Q: A tryptophan sits on a loop of the target, a YdhG-like domain-containing protein. How does this 83-residue minibinder meet it?

Target: MAQRYDTVDEYVASFPVEVQVKLQAMRATVRAAAPAAVELISYGMPTYKLHGRALVHFAGWTSYLSLYPTPAEDGTDGALERELRPYRATKATARFPLDRELPLPLVARIVEALLRQREDGLGS

Starting binder: QSEEELELKLDLFQKVFNALMAVAKSLKDKKDVTDYLKEAREELRNGGHFRGTKVKMSDKEVKKYIKMFKKFFKDNGYKVEDE

Folding the sequences together gives this model.
């Protein structure tokens, strides 16, 4: 599949202005939580790679932003899972409605959990 | 349907397929994409915005593209359970 955008800036600019604000907020939150990850466009969407592998993606849709993947339920603590559950569309997808404020602290905790799970394969 | 509308529907098709691929590549232990195909069905039906225009698929179009996605993932070694 050919990419339609070369940069995340171009991707964000393709949305309505009010969605751009929320996309930039999510972008900033993910970058702050995973500062070692490289930002790029992959699969036509903002992607953050760490050690040559995608850590997390996010995308804009008609009525929500989505984030892929969410951490596995058996790999999250109970407080995180309780907060994340209302946003789970599938086992690996979160959807954040555009008609309300994004839960940016939750997004940060999701990225932090993904980082921890990435390291579990190496032992702790 | 107009040429512009068809192009927008192809853009939606590509966006949904790309999201499926991103999720499928992120799966750790299982290559079961059944739940993500259900999500893709809803994404095609609900639609998206492209160049300021909302576009979505008819039920017939959704069925056609989901069948194509299922075949692609089955052919590439993913598990796809019956509906």
């Amino acid at each position: 599949m050919a990419q339609r955008y070369d940069t995340v800036d171009e991707y964000v600019a393709s949305f309505p202005v009010e969605v751009q604000v929320k996309l930039q907020a999510m972008r900033a939150t993910v970058r702050a939580a995973a500062p070692a990850a490289v930002e790029l466009i992959s699969y036509g969407m903002p992607t953050y790679k760490l050690h040559g592998r995608a850590l997390v993606h996010f995308a804009g849709w008609t009525s929500y932003l989505s984030l892929y993947p969410t951490p596995a339920e058996d790999g999250t603590d109970g407080a995180l899972e309780r907060e994340l559950r209302p946003y789970r569309a599938t086992k690996a997808t979160a959807r954040f409605p555009l008609d309300r404020e994004l839960p940016l602290p939750l997004v940060a905790r999701i990225v932090e959990a993904l980082l921890r799970q990435r390291e579990d394969g190496l032992g702790s | 349907q107009s040429e512009e509308e068809l192009e927008l529907k192809l853009d939606l098709f590509q966006k949904v397929f790309n999201a499926l691929m991103a999720v499928a590549k992120s799966l750790k232990d299982k290559k079961d994409v059944t739940d993500y195909l259900k999500e893709a069905r809803e994404e095609l039906r609900n639609g998206g915005h492209f160049r300021g225009t909302k576009v979505k698929m008819s039920d017939k179009e959704v069925k056609k593209y989901i069948k194509m996605f299922k075949k692609f993932f089955k052919d590439n070694g993913y598990k796809v359970e019956d509906e």

A: That is target Trp61, touched by the binder's first two helices. Helix 1 also lies against target Tyr43 and Tyr68, while helix 2 reaches target Arg95. Every structure and binding effect here is computed, not measured.

Q: Call the best binder so far the reference. I only have budget for mutants that improve on it. Does E42D/E43D qualify?

A: It qualifies; predicted binding rises greatly, making it the reference. On helix 2, Asp42 turns a marginal contact with target Arg95 into a salt bridge. Asp43 keeps its own bridge and adds a hydrogen bond to target Tyr64. Shorter acids seem to fit better, though neither is tested alone.

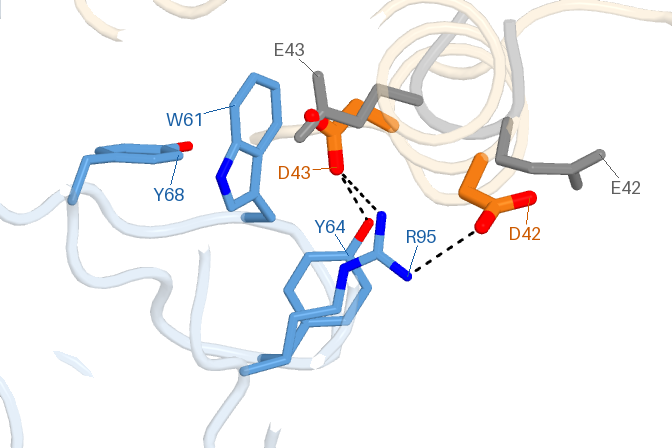
E42D/E43D, with old side chains gray, new ones orange, and target Trp61, Tyr64 and Arg95 blue. The close-ups each come from a single predicted structure, whose polar contacts are dashed; some don't hold up in repeat predictions, and the text doesn't count them.

Q: Comment on whether D42E/H49L favours or disfavours binding.

A: It disfavours predicted binding. Leu49 on strand 1 adds contact with target Thr62, but Glu42 loses the salt bridge, and binder Asn46 loses hydrogen bonds to the target loop. The charge is unchanged, so length may matter at 42.

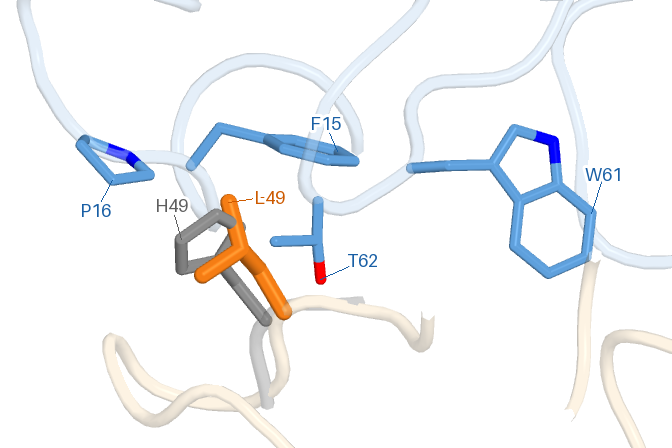
H49L beside target Phe15, Pro16 and Thr62.

Q: True or false: V23R/S26M/E39H/D42Q weakens the binder.

A: True, it is predicted to be far weaker. On helix 1, Arg23 hydrogen-bonds to target Thr93 and Met26 reaches target Ala54 and His57. However, His39 loses the glutamate's hydrogen bonds, and Gln42 offers target Arg95 a hydrogen bond in place of a salt bridge. Removing those acids plausibly outweighs the gains.

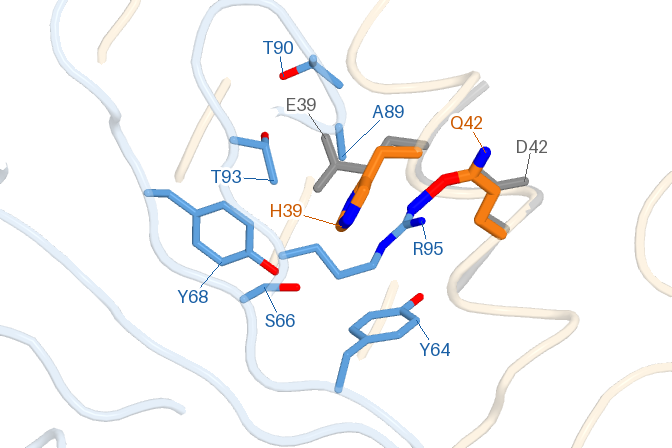
E39H and D42Q near target Tyr68, Thr93 and Arg95.

Q: How does D11I/N18V/M21V/E39A fare against the reference?

A: It fares worse in the prediction. Ile11 and Val18 add contacts at the target's N-terminus, and Val21 still meets target Tyr43. Ala39 gives up target Thr90 and the hydrogen bond to target Thr93, which may contribute to the decline.

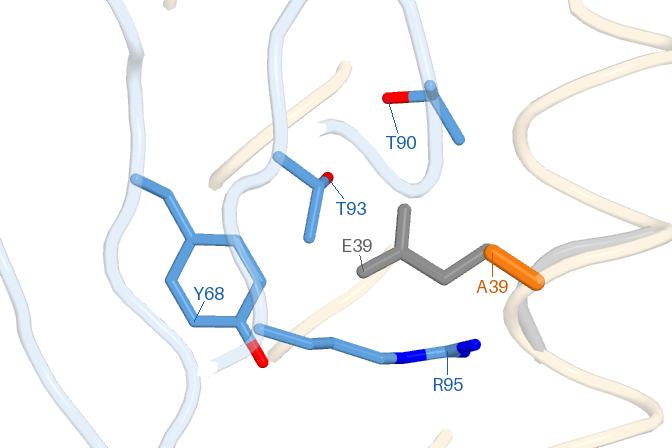
E39A facing target Thr90, Thr93 and Arg95.

Q: Assess whether M21K/Y36A/D43M/N46Q damages binding.

A: It does; modelled binding suffers badly. Lys21 stays against target Tyr43, while Ala36 largely withdraws and Gln46 loses the hydrogen bonds to the target loop. Nonpolar Met43 can neither pair with target Arg95 nor keep the hydrogen bond to target Tyr64, a likely cost.

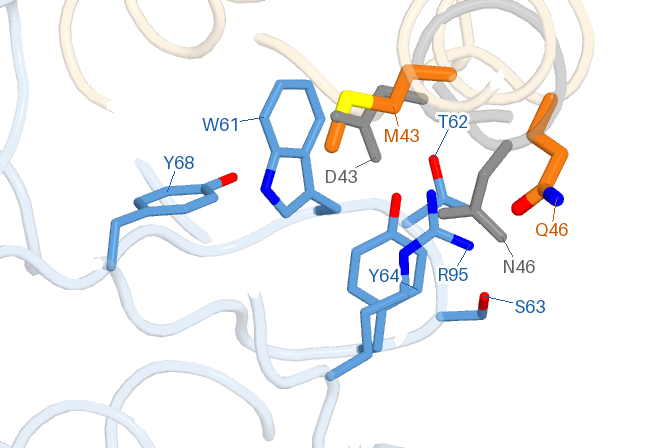
D43M and N46Q among target Thr62, Ser63, Tyr64 and Arg95.

Q: Does D11M/Y36A earn a place in my budget?

A: It does; predicted binding goes up, and this becomes the reference. The contacts don't explain why: Met11 only grazes the target's N-terminus, and Ala36 loses the tyrosine's contacts with target Thr90 and Ala92.

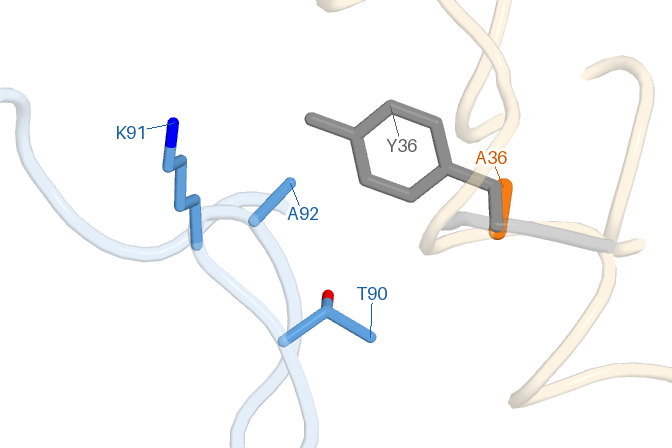
Y36A beside target Thr90, Lys91 and Ala92.

Q: Does L12M/K25G/D42W/D43F favour or disfavour binding?

A: It strongly disfavours computed binding. Positions 12 and 25 lose only faint contacts. Trp42 rests against target Tyr64 and Arg95, and Phe43 against target Trp61, but their salt bridges are gone. Aromatic bulk appears a poor substitute for charge here.

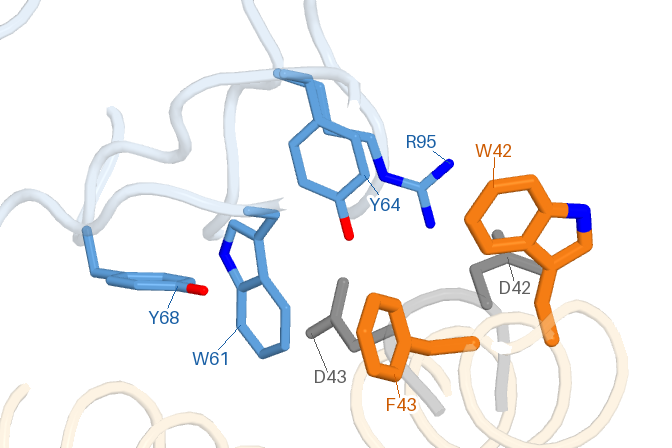
D42W and D43F with target Trp61, Tyr64 and Arg95.

Q: True or false: A19P/N46Q makes a weaker binder.

A: True, far weaker by prediction. The mutant cannot be placed reliably on the target, so its contacts are unknown. Proline may distort helix 1 where Ala19 meets target Trp61, but its effect cannot be separated from that of Gln46.

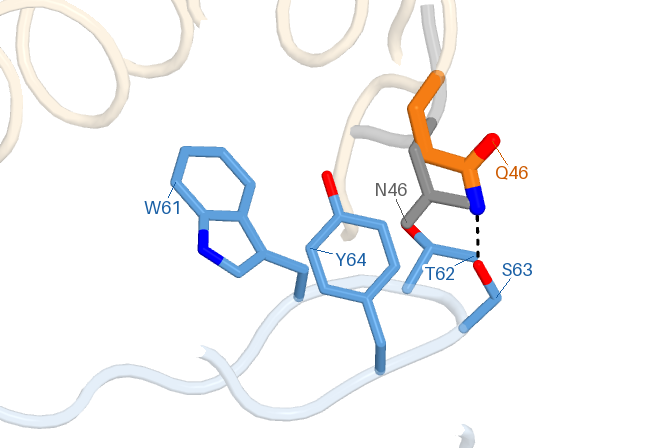
N46Q with target Thr62, Ser63 and Tyr64.

Q: Briefly, how does N46L/G48A compare with the reference?

A: It is predicted to fare about equally, so the reference stays. Leu46 keeps a backbone hydrogen bond to target Thr62 but loses the asparagine's side-chain bonds. Ala48 on strand 1 adds contact with target Trp61. Either the changes offset each other or both matter little.

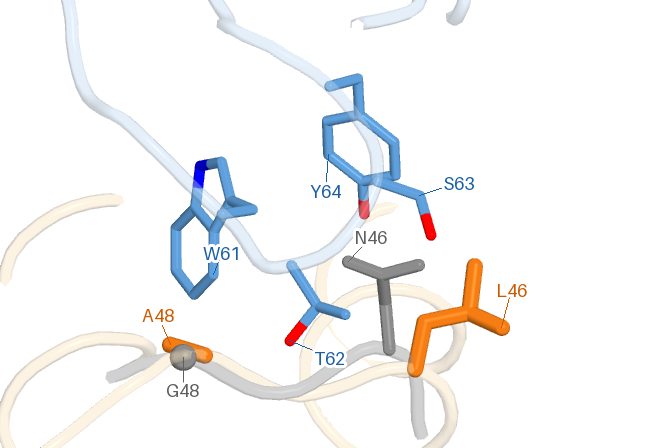
N46L/G48A along target Trp61, Thr62, Ser63 and Tyr64.

Q: Assess whether K25H/G47N harms binding.

A: It does; predicted binding suffers. His25 hydrogen-bonds to target Tyr43, and Asn47 to target Thr62 and Tyr64. Yet the glycine's backbone-to-backbone bond with target Thr62 disappears, along with bonds from binder Asn46. This binder loop may need a shape that glycine adopts more easily.

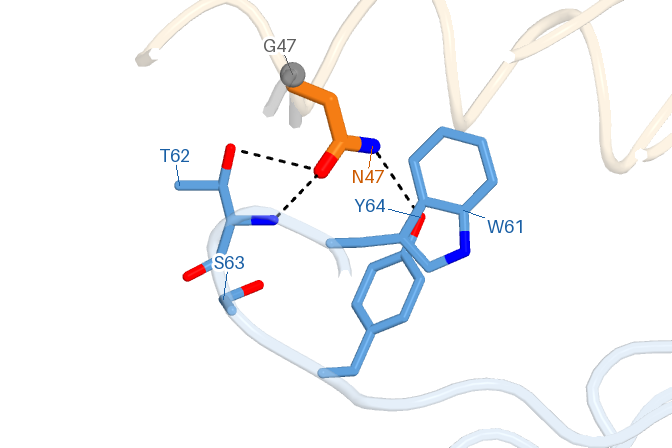
G47N beside target Trp61, Thr62 and Tyr64.

Q: Does L12S/Q14R/S26G/D42E qualify for my budget?

A: It doesn't; computed binding drops sharply. Ser12 and Arg14 lose marginal contacts, and Gly26 lets go of target Pro69 and may loosen helix 1. Glu42 again fails to bridge to target Arg95, consistent with a preference for aspartate.

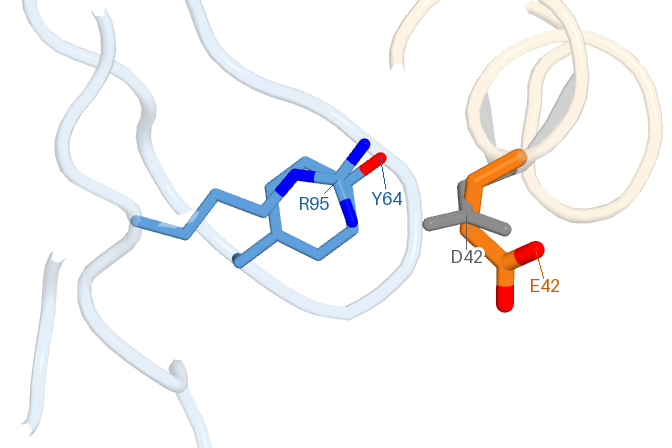
D42E near target Tyr64 and Arg95.

Q: Comment on which way K15I/N18V/M21F/S26K moves binding.

A: It heavily disfavours predicted binding, and no trustworthy bound arrangement emerges. In the reference, Lys15 lies along target Trp61 and hydrogen-bonds to the backbone of target Gly60, which an isoleucine side chain cannot do. The other substitutions face target Tyr43 and Pro69 and could share the blame.

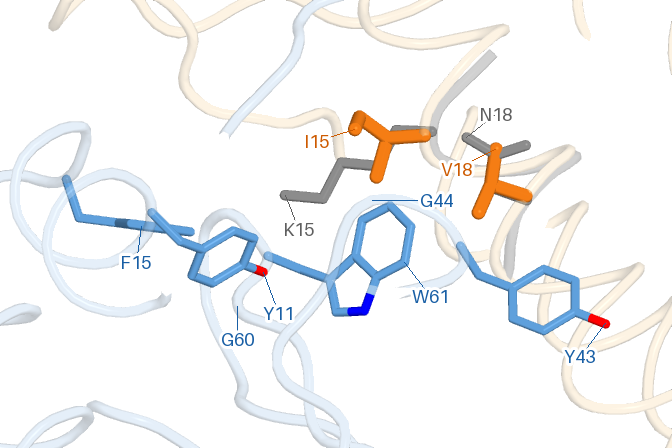
K15I and N18V, laid onto the reference's pose, near target Tyr43, Gly60 and Trp61.

Q: True or false: A19M/V23L weakens binding.

A: False; predicted binding barely shifts, and the reference stays. Met19 extends from target Trp61 to target Tyr68, which Leu23 still touches. Binder Glu39 trades its hydrogen bond to target Thr93 for a salt bridge with target Arg95. Larger hydrophobic groups seem tolerated here.

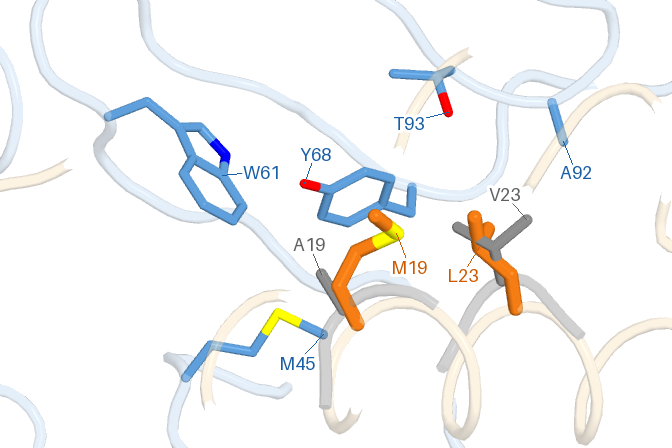
A19M/V23L among target Met45, Trp61 and Tyr68.

Q: How does A19V/S26Y/G48A/H49P fare?

A: It is predicted to fare better and becomes the reference. Val19 touches target Met45 and Tyr68 as well as Trp61. Tyr26 retains target Pro69 and hydrogen-bonds to target His57. Ala48 gains target Trp61, and Pro49 exchanges target Thr62 for Phe15 while keeping Pro16. Fuller coverage of these largely nonpolar surfaces may explain the joint gain.

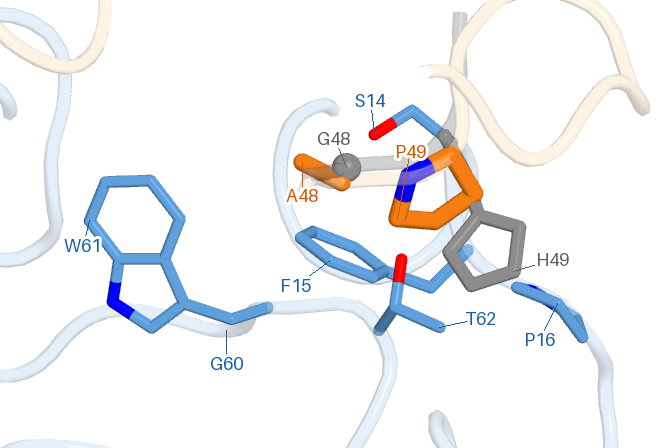
G48A and H49P beside target Phe15, Pro16 and Trp61.

Q: Assess whether Q1S/A22I damages binding.

A: It doesn't; modelled binding is stable, and the reference is unchanged. Position 1 remains off the interface. Ile22 reaches beyond target Tyr43 to Met45, His57 and Tyr68, but binder Val19 and Lys25 lose contacts, so packing may simply be redistributed.

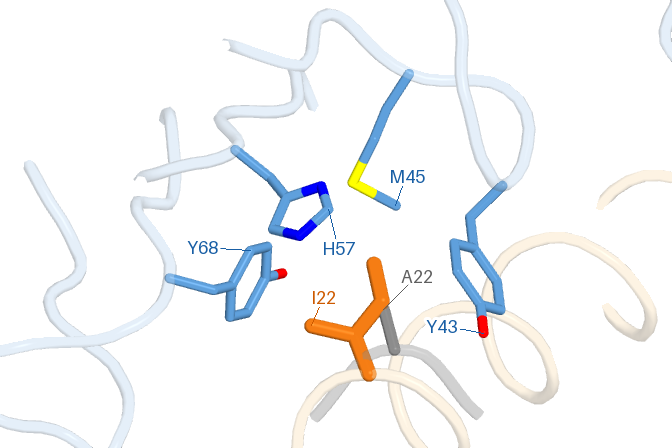
A22I among target Tyr43, Met45, His57 and Tyr68.

Q: Is M21K/L27A/N46L/F69L worth my budget?

A: It isn't; predicted binding is flat. Lys21 still meets target Tyr43, and positions 27 and 69 have no lasting target contact before or after. Leu46 loses the hydrogen bonds to the target loop, suggesting they are dispensable in this background.

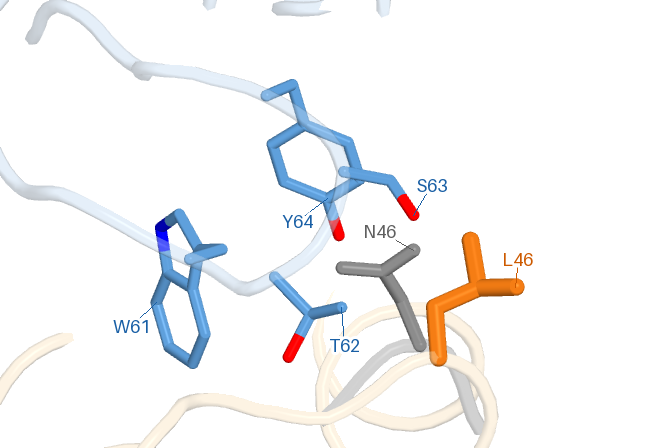
N46L near target Thr62, Ser63 and Tyr64.

Q: Which design is best overall?

A: The one combining E42D/E43D, D11M/Y36A and A19V/S26Y/G48A/H49P. It is predicted to bind far better than the start, with a confidently modelled interface.

Final binder: QSEEELELKLMLFQKVFNVLMAVAKYLKDKKDVTDALKEARDDLRNGAPFRGTKVKMSDKEVKKYIKMFKKFFKDNGYKVEDE

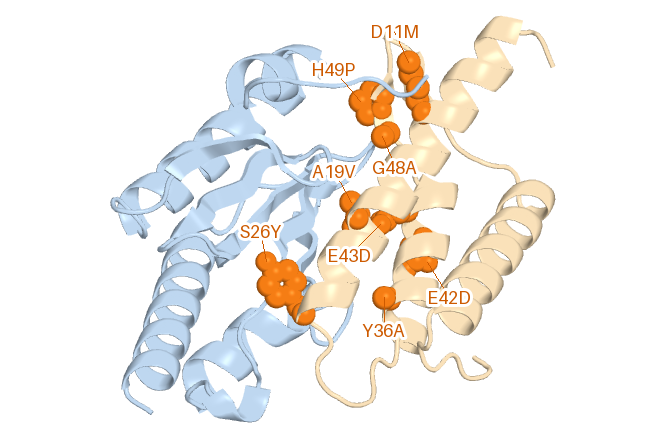
The final complex, with the target pale blue, the binder pale orange and side chains that differ from the start as orange spheres.

Q: What does this target want from a binder?

A: Substitutions always come in groups here, so single-position preferences are inferences. Most clearly, the predictions favour short acids at binder positions 42 and 43, facing target Arg95 and Tyr64, with binder Glu39 hydrogen-bonding to target Thr93.

Around target Trp61, they favour a binder with Lys15, a hydrophobic residue such as valine at 19, and a small one at 48. Binder Gly47 supplies backbone bonding to target Thr62. In the favoured design, binder Asn18, Met21 and Ala22 cover target Tyr43, Val23 meets target Tyr68, aromatic Tyr26 meets target His57, and Pro49 meets target Phe15 and Pro16.

The predictions argue against lengthening or neutralising the aspartates, removing Glu39, replacing Gly47 with asparagine, or putting proline into helix 1. At binder position 46, leucine is tolerated alongside Ala48, whereas glutamine appears only in mutants predicted to be far weaker. Extra bulk at 22 or 23 brings no evident predicted gain.